The target, a bacterial phosphate ABC transporter ATP-binding protein: MFQSAHGLSEGQQQRLSIARAIALKPEVLLMDEPTSALDPIATNKIEQLIHQLKKSYSIVIVTHSMAQAQRVSDETVFFYEGRVLEHGTTKQIFTQPNNEKTKDYIDGRIG

The starting design, a 66-residue minibinder: PPPEENFILAIILEPGISPRERARLVAEALLRLYRRYGESTANPRRAREIRRLIREFFREAARAAR

In silico complex, binder last:
């Protein structure tokens, strides 16, 4: 019975998970680390899907990648050591961060 | 603190959303995240900060709705 469940790639599994969430017709989609286990090609496919979905949904993504946030989002909240360190538009955060730790994270010096 | 304590919420808003709708929808997603990270599994600091963030979104919406 359960032997056929592992025949999908992680990228395919992620796309199915998103499709299942959309079938419930939610007003907002939560994606928790949607590409962390994916190669770059699969990551690009998920991000392309996100750009299509943003036309109809609000989306909240948990990620450790500032570059991904820059590519896909309107607003960014940066959590440092378990606390919200900075919240702003993604453009402001990425181009003129107000906090030195935010800048360090963007520059890859902390992770 | 462990590296998993550093993370990002990337927020994408559908076009034309009002400040009140923005707060409601983001708070809904954050409540789901709160349950995932919260008192049953986890990092109470992260859960408290998510709860604080939820309140901040609603305060912003209230100010904008005048």
């Amino acid at each position: 019975m359960f032997q056929s469940a592992h025949g999908l790639s992680e990228g395919q599994q992620q796309r199915l998970s998103i499709a299942r969430a959309i079938a419930l017709k939610p007003e907002v989609l939560l994606m928790d680390e949607p590409t962390s286990a994916l190669d770059p090609i699969a990551t690009n496919k998920i991000e392309q899907l996100i750009h299509q979905l943003k036309k109809s949904y609000s989306i909240v993504i948990v990620t450790h990648s500032m570059a991904q946030a820059q590519r896909v989002s309107d607003e960014t909240v940066f959590f440092y050591e378990g606390r919200v360190l900075e919240h702003g538009t993604t453009k402001q955060i990425f181009t003129q961060p107000n906090n030195e730790k935010t800048k360090d994270y963007i520059d890859g010096r902390i992770g | 603190p462990p590296p998993e304590e550093n993370f990002i919420l990337a927020i994408i808003l559908e076009p034309g959303i009002s400040p009140r709708e923005r707060a409601r929808l983001v708070a809904e997603a954050l409540l789901r995240l709160y349950r995932r990270y919260g008192e049953s599994t986890a990092n109470p600091r992260r859960a408290r900060e998510i709860r604080r963030l939820i309140r901040e979104f609603f305060r912003e919406a209230a100010r904008a709705a005048r």

The site centers on two target segments, I59 to T63 and D74 to F79. A binder strand, F7 to I12, lies between them and hydrogen-bonds to both backbones. The binder's first helix covers target E27 to D32, and its second lies near target F79 to H87.

All structures and outcomes here are predictions, with no affinity measurements behind them. Each mutant is built from, and compared with, the best design so far, called the incumbent. Swaps always refer to binder residues.

## Mutant 1

Q: What does I12→V do?

A: The mutant is superior by the score and becomes the incumbent. At the strand's end, valine keeps isoleucine's contacts with target K54, I59, V72 and S73, including the backbone bond to I59. Binder L13 now also rests against target D74. The smaller side chain may simply fit more comfortably.

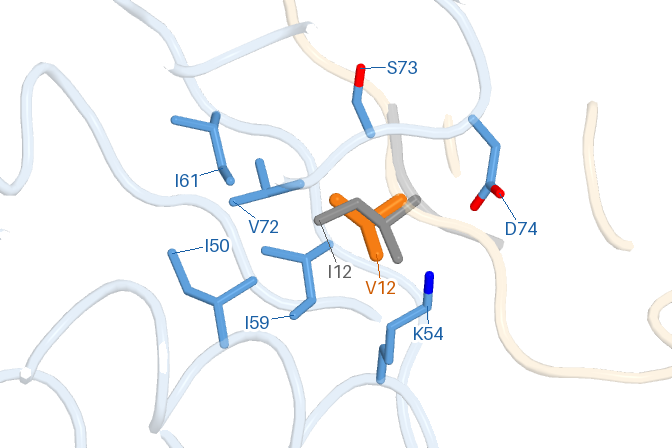
I12→V near target K54, I59, V72 and S73, with the old side chain gray, the new one orange and target residues blue. Here and below, any dashes link polar atoms that lie close in one sampled model; the text follows the consensus of the predictions, so the two can differ.

## Mutant 2

Q: How do P1→A and L53→F fare together?

A: A much weaker binder is expected. The N-terminal residue lets go of target E81. In the second helix, F53 adds target V77 and V84 to leucine's contact with F79, but binder E49 loses its hold on target R83 and V84. The ring may crowd its neighbors, though either swap could be responsible.

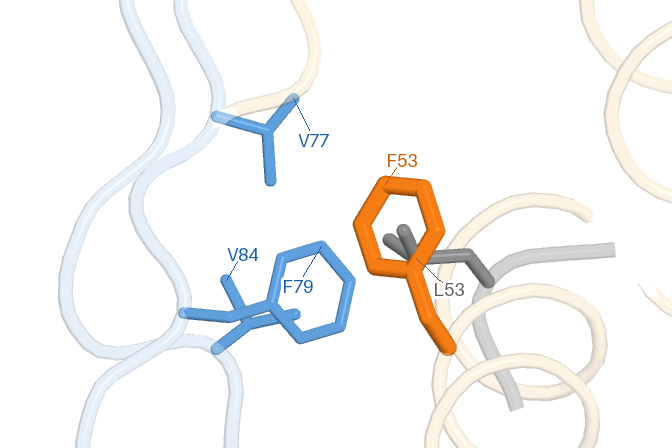
L53→F beside target V77, F79 and V84.

## Mutant 3

Q: What happens with R22→M and R52→I?

A: The pair is inferior by the score. Uncharged methionine gives up the first helix's salt bridge to target E75 and lies against target D32 in a changed pose. Position 52 only grazes the target before and after, making the lost bridge the likelier cause.

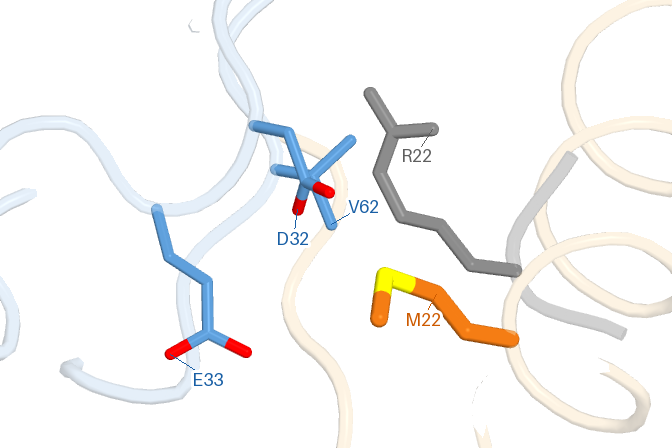
R22→M near target D32, E33 and V62, with the incumbent overlaid.

## Mutant 4

Q: What comes of L53→E?

A: Predicted binding is far weaker. Glutamate leaves target F79 for R83 and the backbone of V84, while the first helix loses its salt bridge to target D32. A charge probably makes a poor substitute for leucine's nonpolar contact.

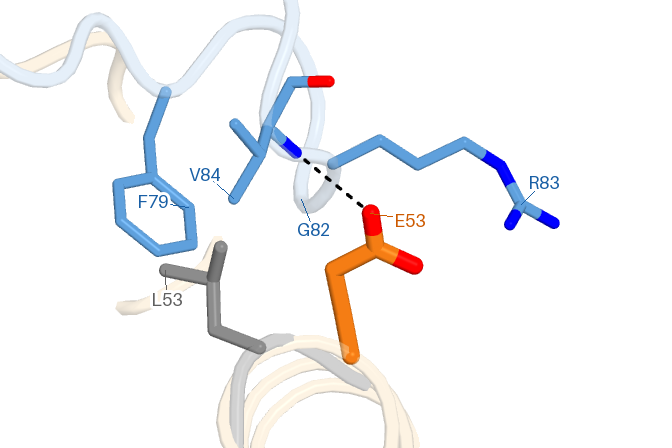
L53→E near target F79, R83 and V84, with the incumbent overlaid.

## Mutant 5

Q: How does N6→P with I8→F compare?

A: It is expected to be a stronger binder and takes over as incumbent, carrying V12 along. On the strand, I8 touches target T63, S65 and M66; F8 keeps the backbone bond to T63 and extends its reach to target A69, T76, F78, F94 and Y105. Just before the strand, P6 trades asparagine's hydrogen bonds to target H64 and E81 for contact with F78 and Y105, still touching Y80. Filling this largely hydrophobic pocket plausibly helps, but the swaps share the credit.

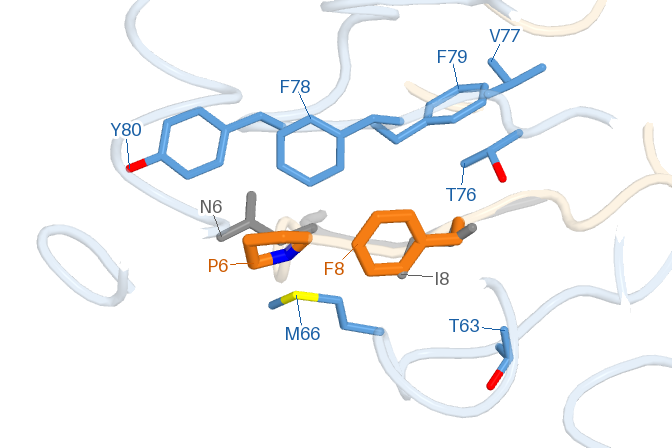
I8→F and N6→P near target M66, T76, F78 and Y80.

## Mutant 6

Q: What is the effect of L25→R with R35→E?

A: By the score, this mutant is inferior. In the first helix, R25 retains leucine's contacts with target E27 and V28 and adds S58, while binder E14 loses its hydrogen bond to S58. Position 35 has no lasting target contact either way, which casts suspicion on the arginine at 25.

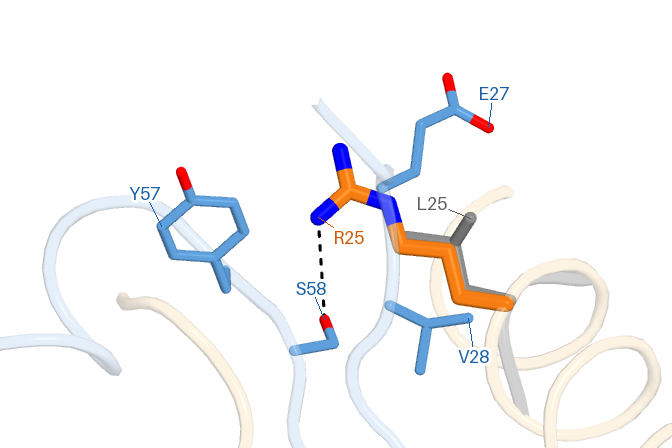
L25→R beside target E27, V28 and S58.

## Mutant 7

Q: How about P15→E with L25→R?

A: Expected binding falls sharply. In the loop after the strand, position 15 moves from target K55 to K54. R25 forms a salt bridge with target E27, but binder F8 loses target A69 and binder E28 loses target V28. A new charge pair does not guarantee a gain.

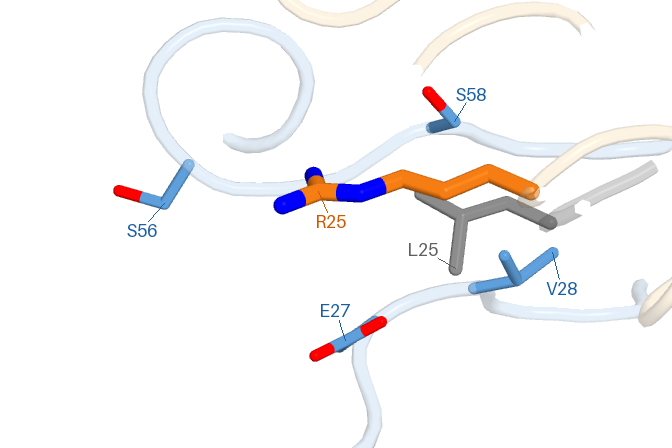
L25→R beside target E27, V28, S56 and S58.

## Mutant 8

Q: What follows from L9→A and I50→Y?

A: The result is far inferior by the score. Mid-strand, alanine preserves the backbone bond to target V77 but loses leucine's packing against V62, V77 and F79. In the second helix, position 50 also loses target F79. Both swaps thus uncover the same hydrophobic patch, a likely cost.

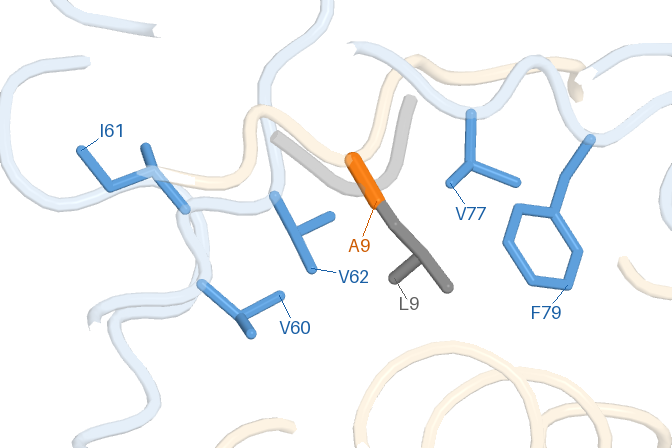
L9→A opposite target V62, V77 and F79.

## Mutant 9

Q: Where does L9→A with L25→R land?

A: It is expected to be a weaker binder. A9 again keeps only its backbone bond, and R25 leaves target E27 and V28 to brush K54, Y57 and S58. Binder F8 loses target S65 and A69 in both A9 mutants, suggesting that L9 helps seat the strand.

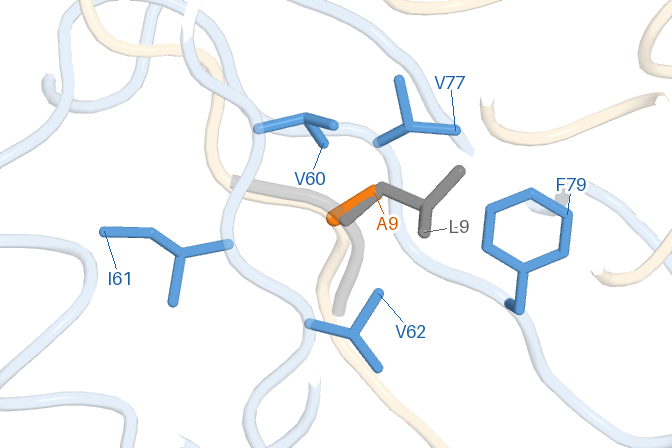
L9→A with target V60, V62, V77 and F79.

## Mutant 10

Q: What do L25→R and A29→G produce?

A: The score rates them far inferior. R25 contacts target E27 and S58 but drops V28. One helical turn along, glycine only skims target V28 and V60, where alanine sits snugly. Glycine also tends to loosen helices, which may add to the loss.

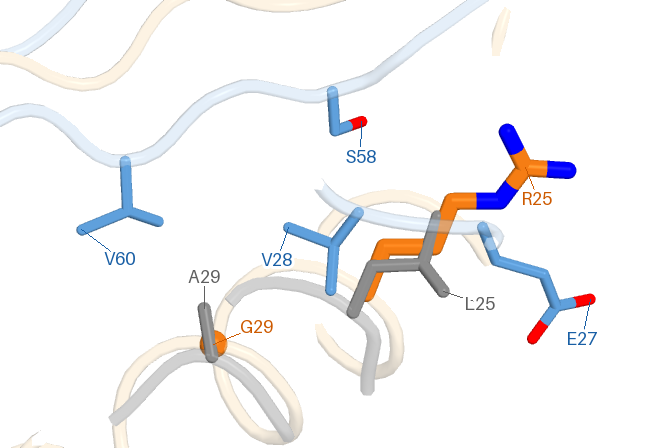
L25→R and A29→G near target E27, V28, S58 and V60.

## Mutant 11

Q: How does L25→R pair with E49→N?

A: Much weaker binding is predicted. R25 holds target V28 but loses E27. In the second helix, E49 lies against target R83 and hydrogen-bonds to the V84 backbone; the shorter, neutral asparagine does neither and touches target F79 instead.

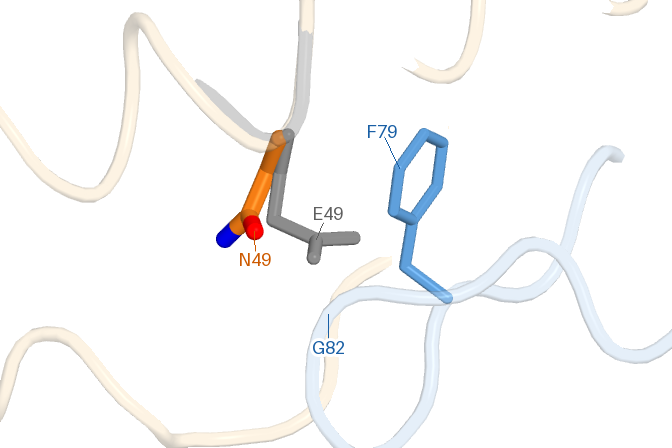
E49→N near target F79 and G82, with the incumbent overlaid.

## Mutant 12

Q: What happens with A10→Y and P15→Q?

A: This mutant is inferior by the score. A10 sits against target A69 and shares a backbone bond with I61. Tyrosine touches more of the target, including Q68 and V72, but its backbone pairs with target E75 and V77 instead. Position 15 moves from target K55 to H64. The ring may be too large for the original arrangement.

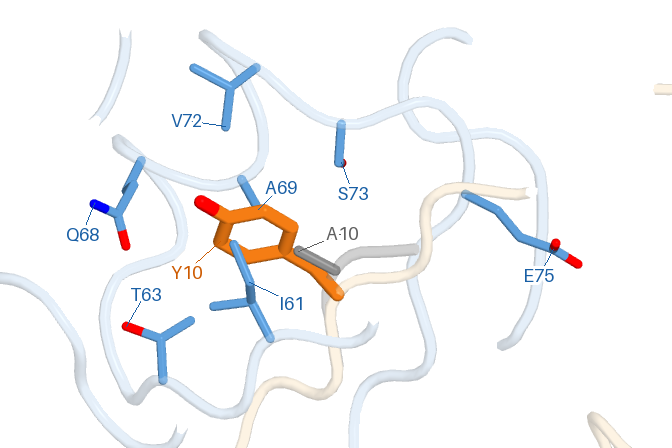
A10→Y among target I61, Q68, A69 and V72.

## Mutant 13

Q: What is the outcome of F8→E with E28→D?

A: It is about level by the score, and the incumbent stays. In a different pose, E8 abandons the hydrophobic pocket for target K54 and S73, close to the like-charged D74. Position 28 moves from target E27 and V28 to F79. The contacts do not explain the tie.

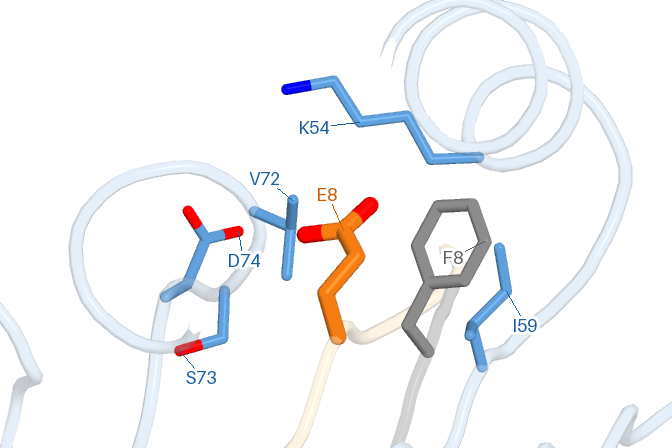
F8→E near target K54, S73 and D74, with the incumbent overlaid.

## Mutant 14

Q: What do I11→M and L33→M do?

A: A far weaker binder is expected. On the strand, M11 keeps its backbone bonds to target D74 and E75 and adds contact with V60. In the first helix, M33 loses leucine's close fit against target L30 and V62. Flexible methionines may hold these surfaces less firmly than branched side chains do.

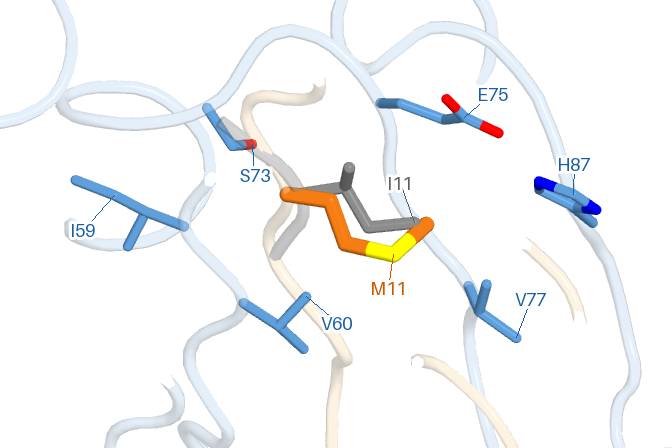
I11→M near target V60, E75 and V77.

## Mutant 15

Q: How does E49→N fare alone?

A: It is inferior by the score. The pose changes, taking position 49 from target R83 and V84 to E27 and V28. Glutamate's reach and charge may help anchor the second helix.

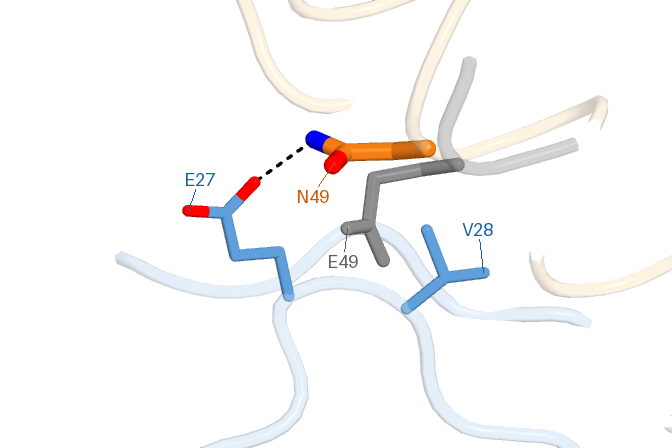
E49→N near target E27 and V28, with the incumbent overlaid.

## Mutant 16

Q: How does I50→Y fare alone?

A: Predicted binding drops steeply. The binder repositions, and tyrosine meets target V28 where isoleucine meets F79. Both Y50 mutants lose that contact, suggesting the ring cannot fit isoleucine's space.

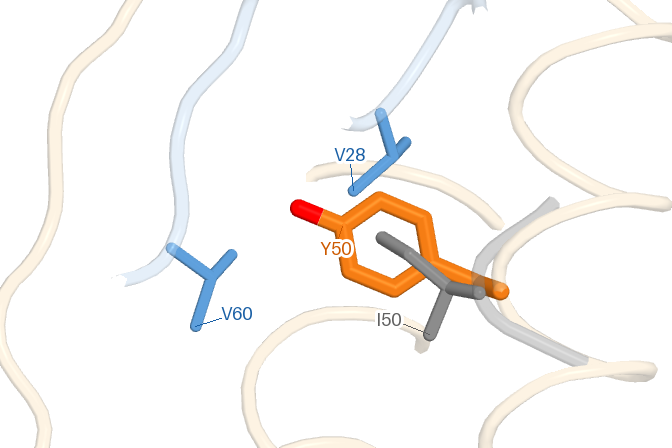
I50→Y near target V28 and V60, with the incumbent overlaid.

## What the target wants

Mutant 5 is the best design overall. It carries N6→P, I8→F and I12→V, is superior to the start by the score, and has a confidently predicted interface.

Its sequence: PPPEEPFFLAIVLEPGISPRERARLVAEALLRLYRRYGESTANPRRAREIRRLIREFFREAARAAR

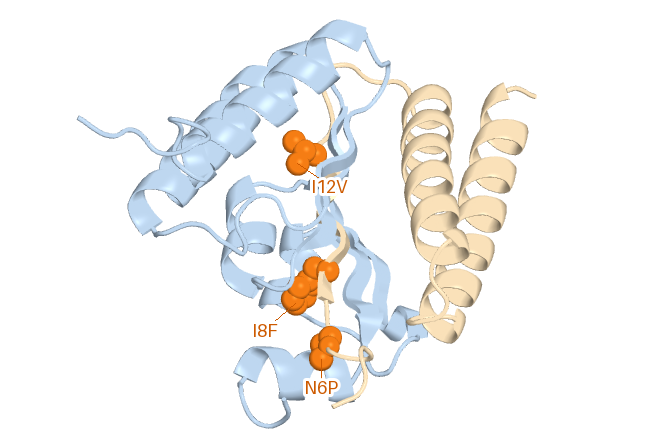
The final complex, with the target pale blue, the binder pale orange and the changed side chains as orange spheres.

The predictions favor a binder strand bonded to the target's backbone on both sides, with compact valine at 12. They favor P6 and F8 together against target F78 and Y105, although the tie in mutant 13 leaves open whether F8 is essential.

Around target V62, V77 and F79, they favor branched hydrophobic residues: binder L9, L33, I50 and L53. At the edges, binder E49 suits target R83 and V84, and binder R22 appears to suit target E75.

The predictions argue against tyrosine at 50, glutamate at 53 and asparagine at 49, each tested alone. With less certainty, since these come only in pairs, they disfavor arginine at 25, trimming 9 or 29, rings at 10 or 53, and methionines at 11 and 33.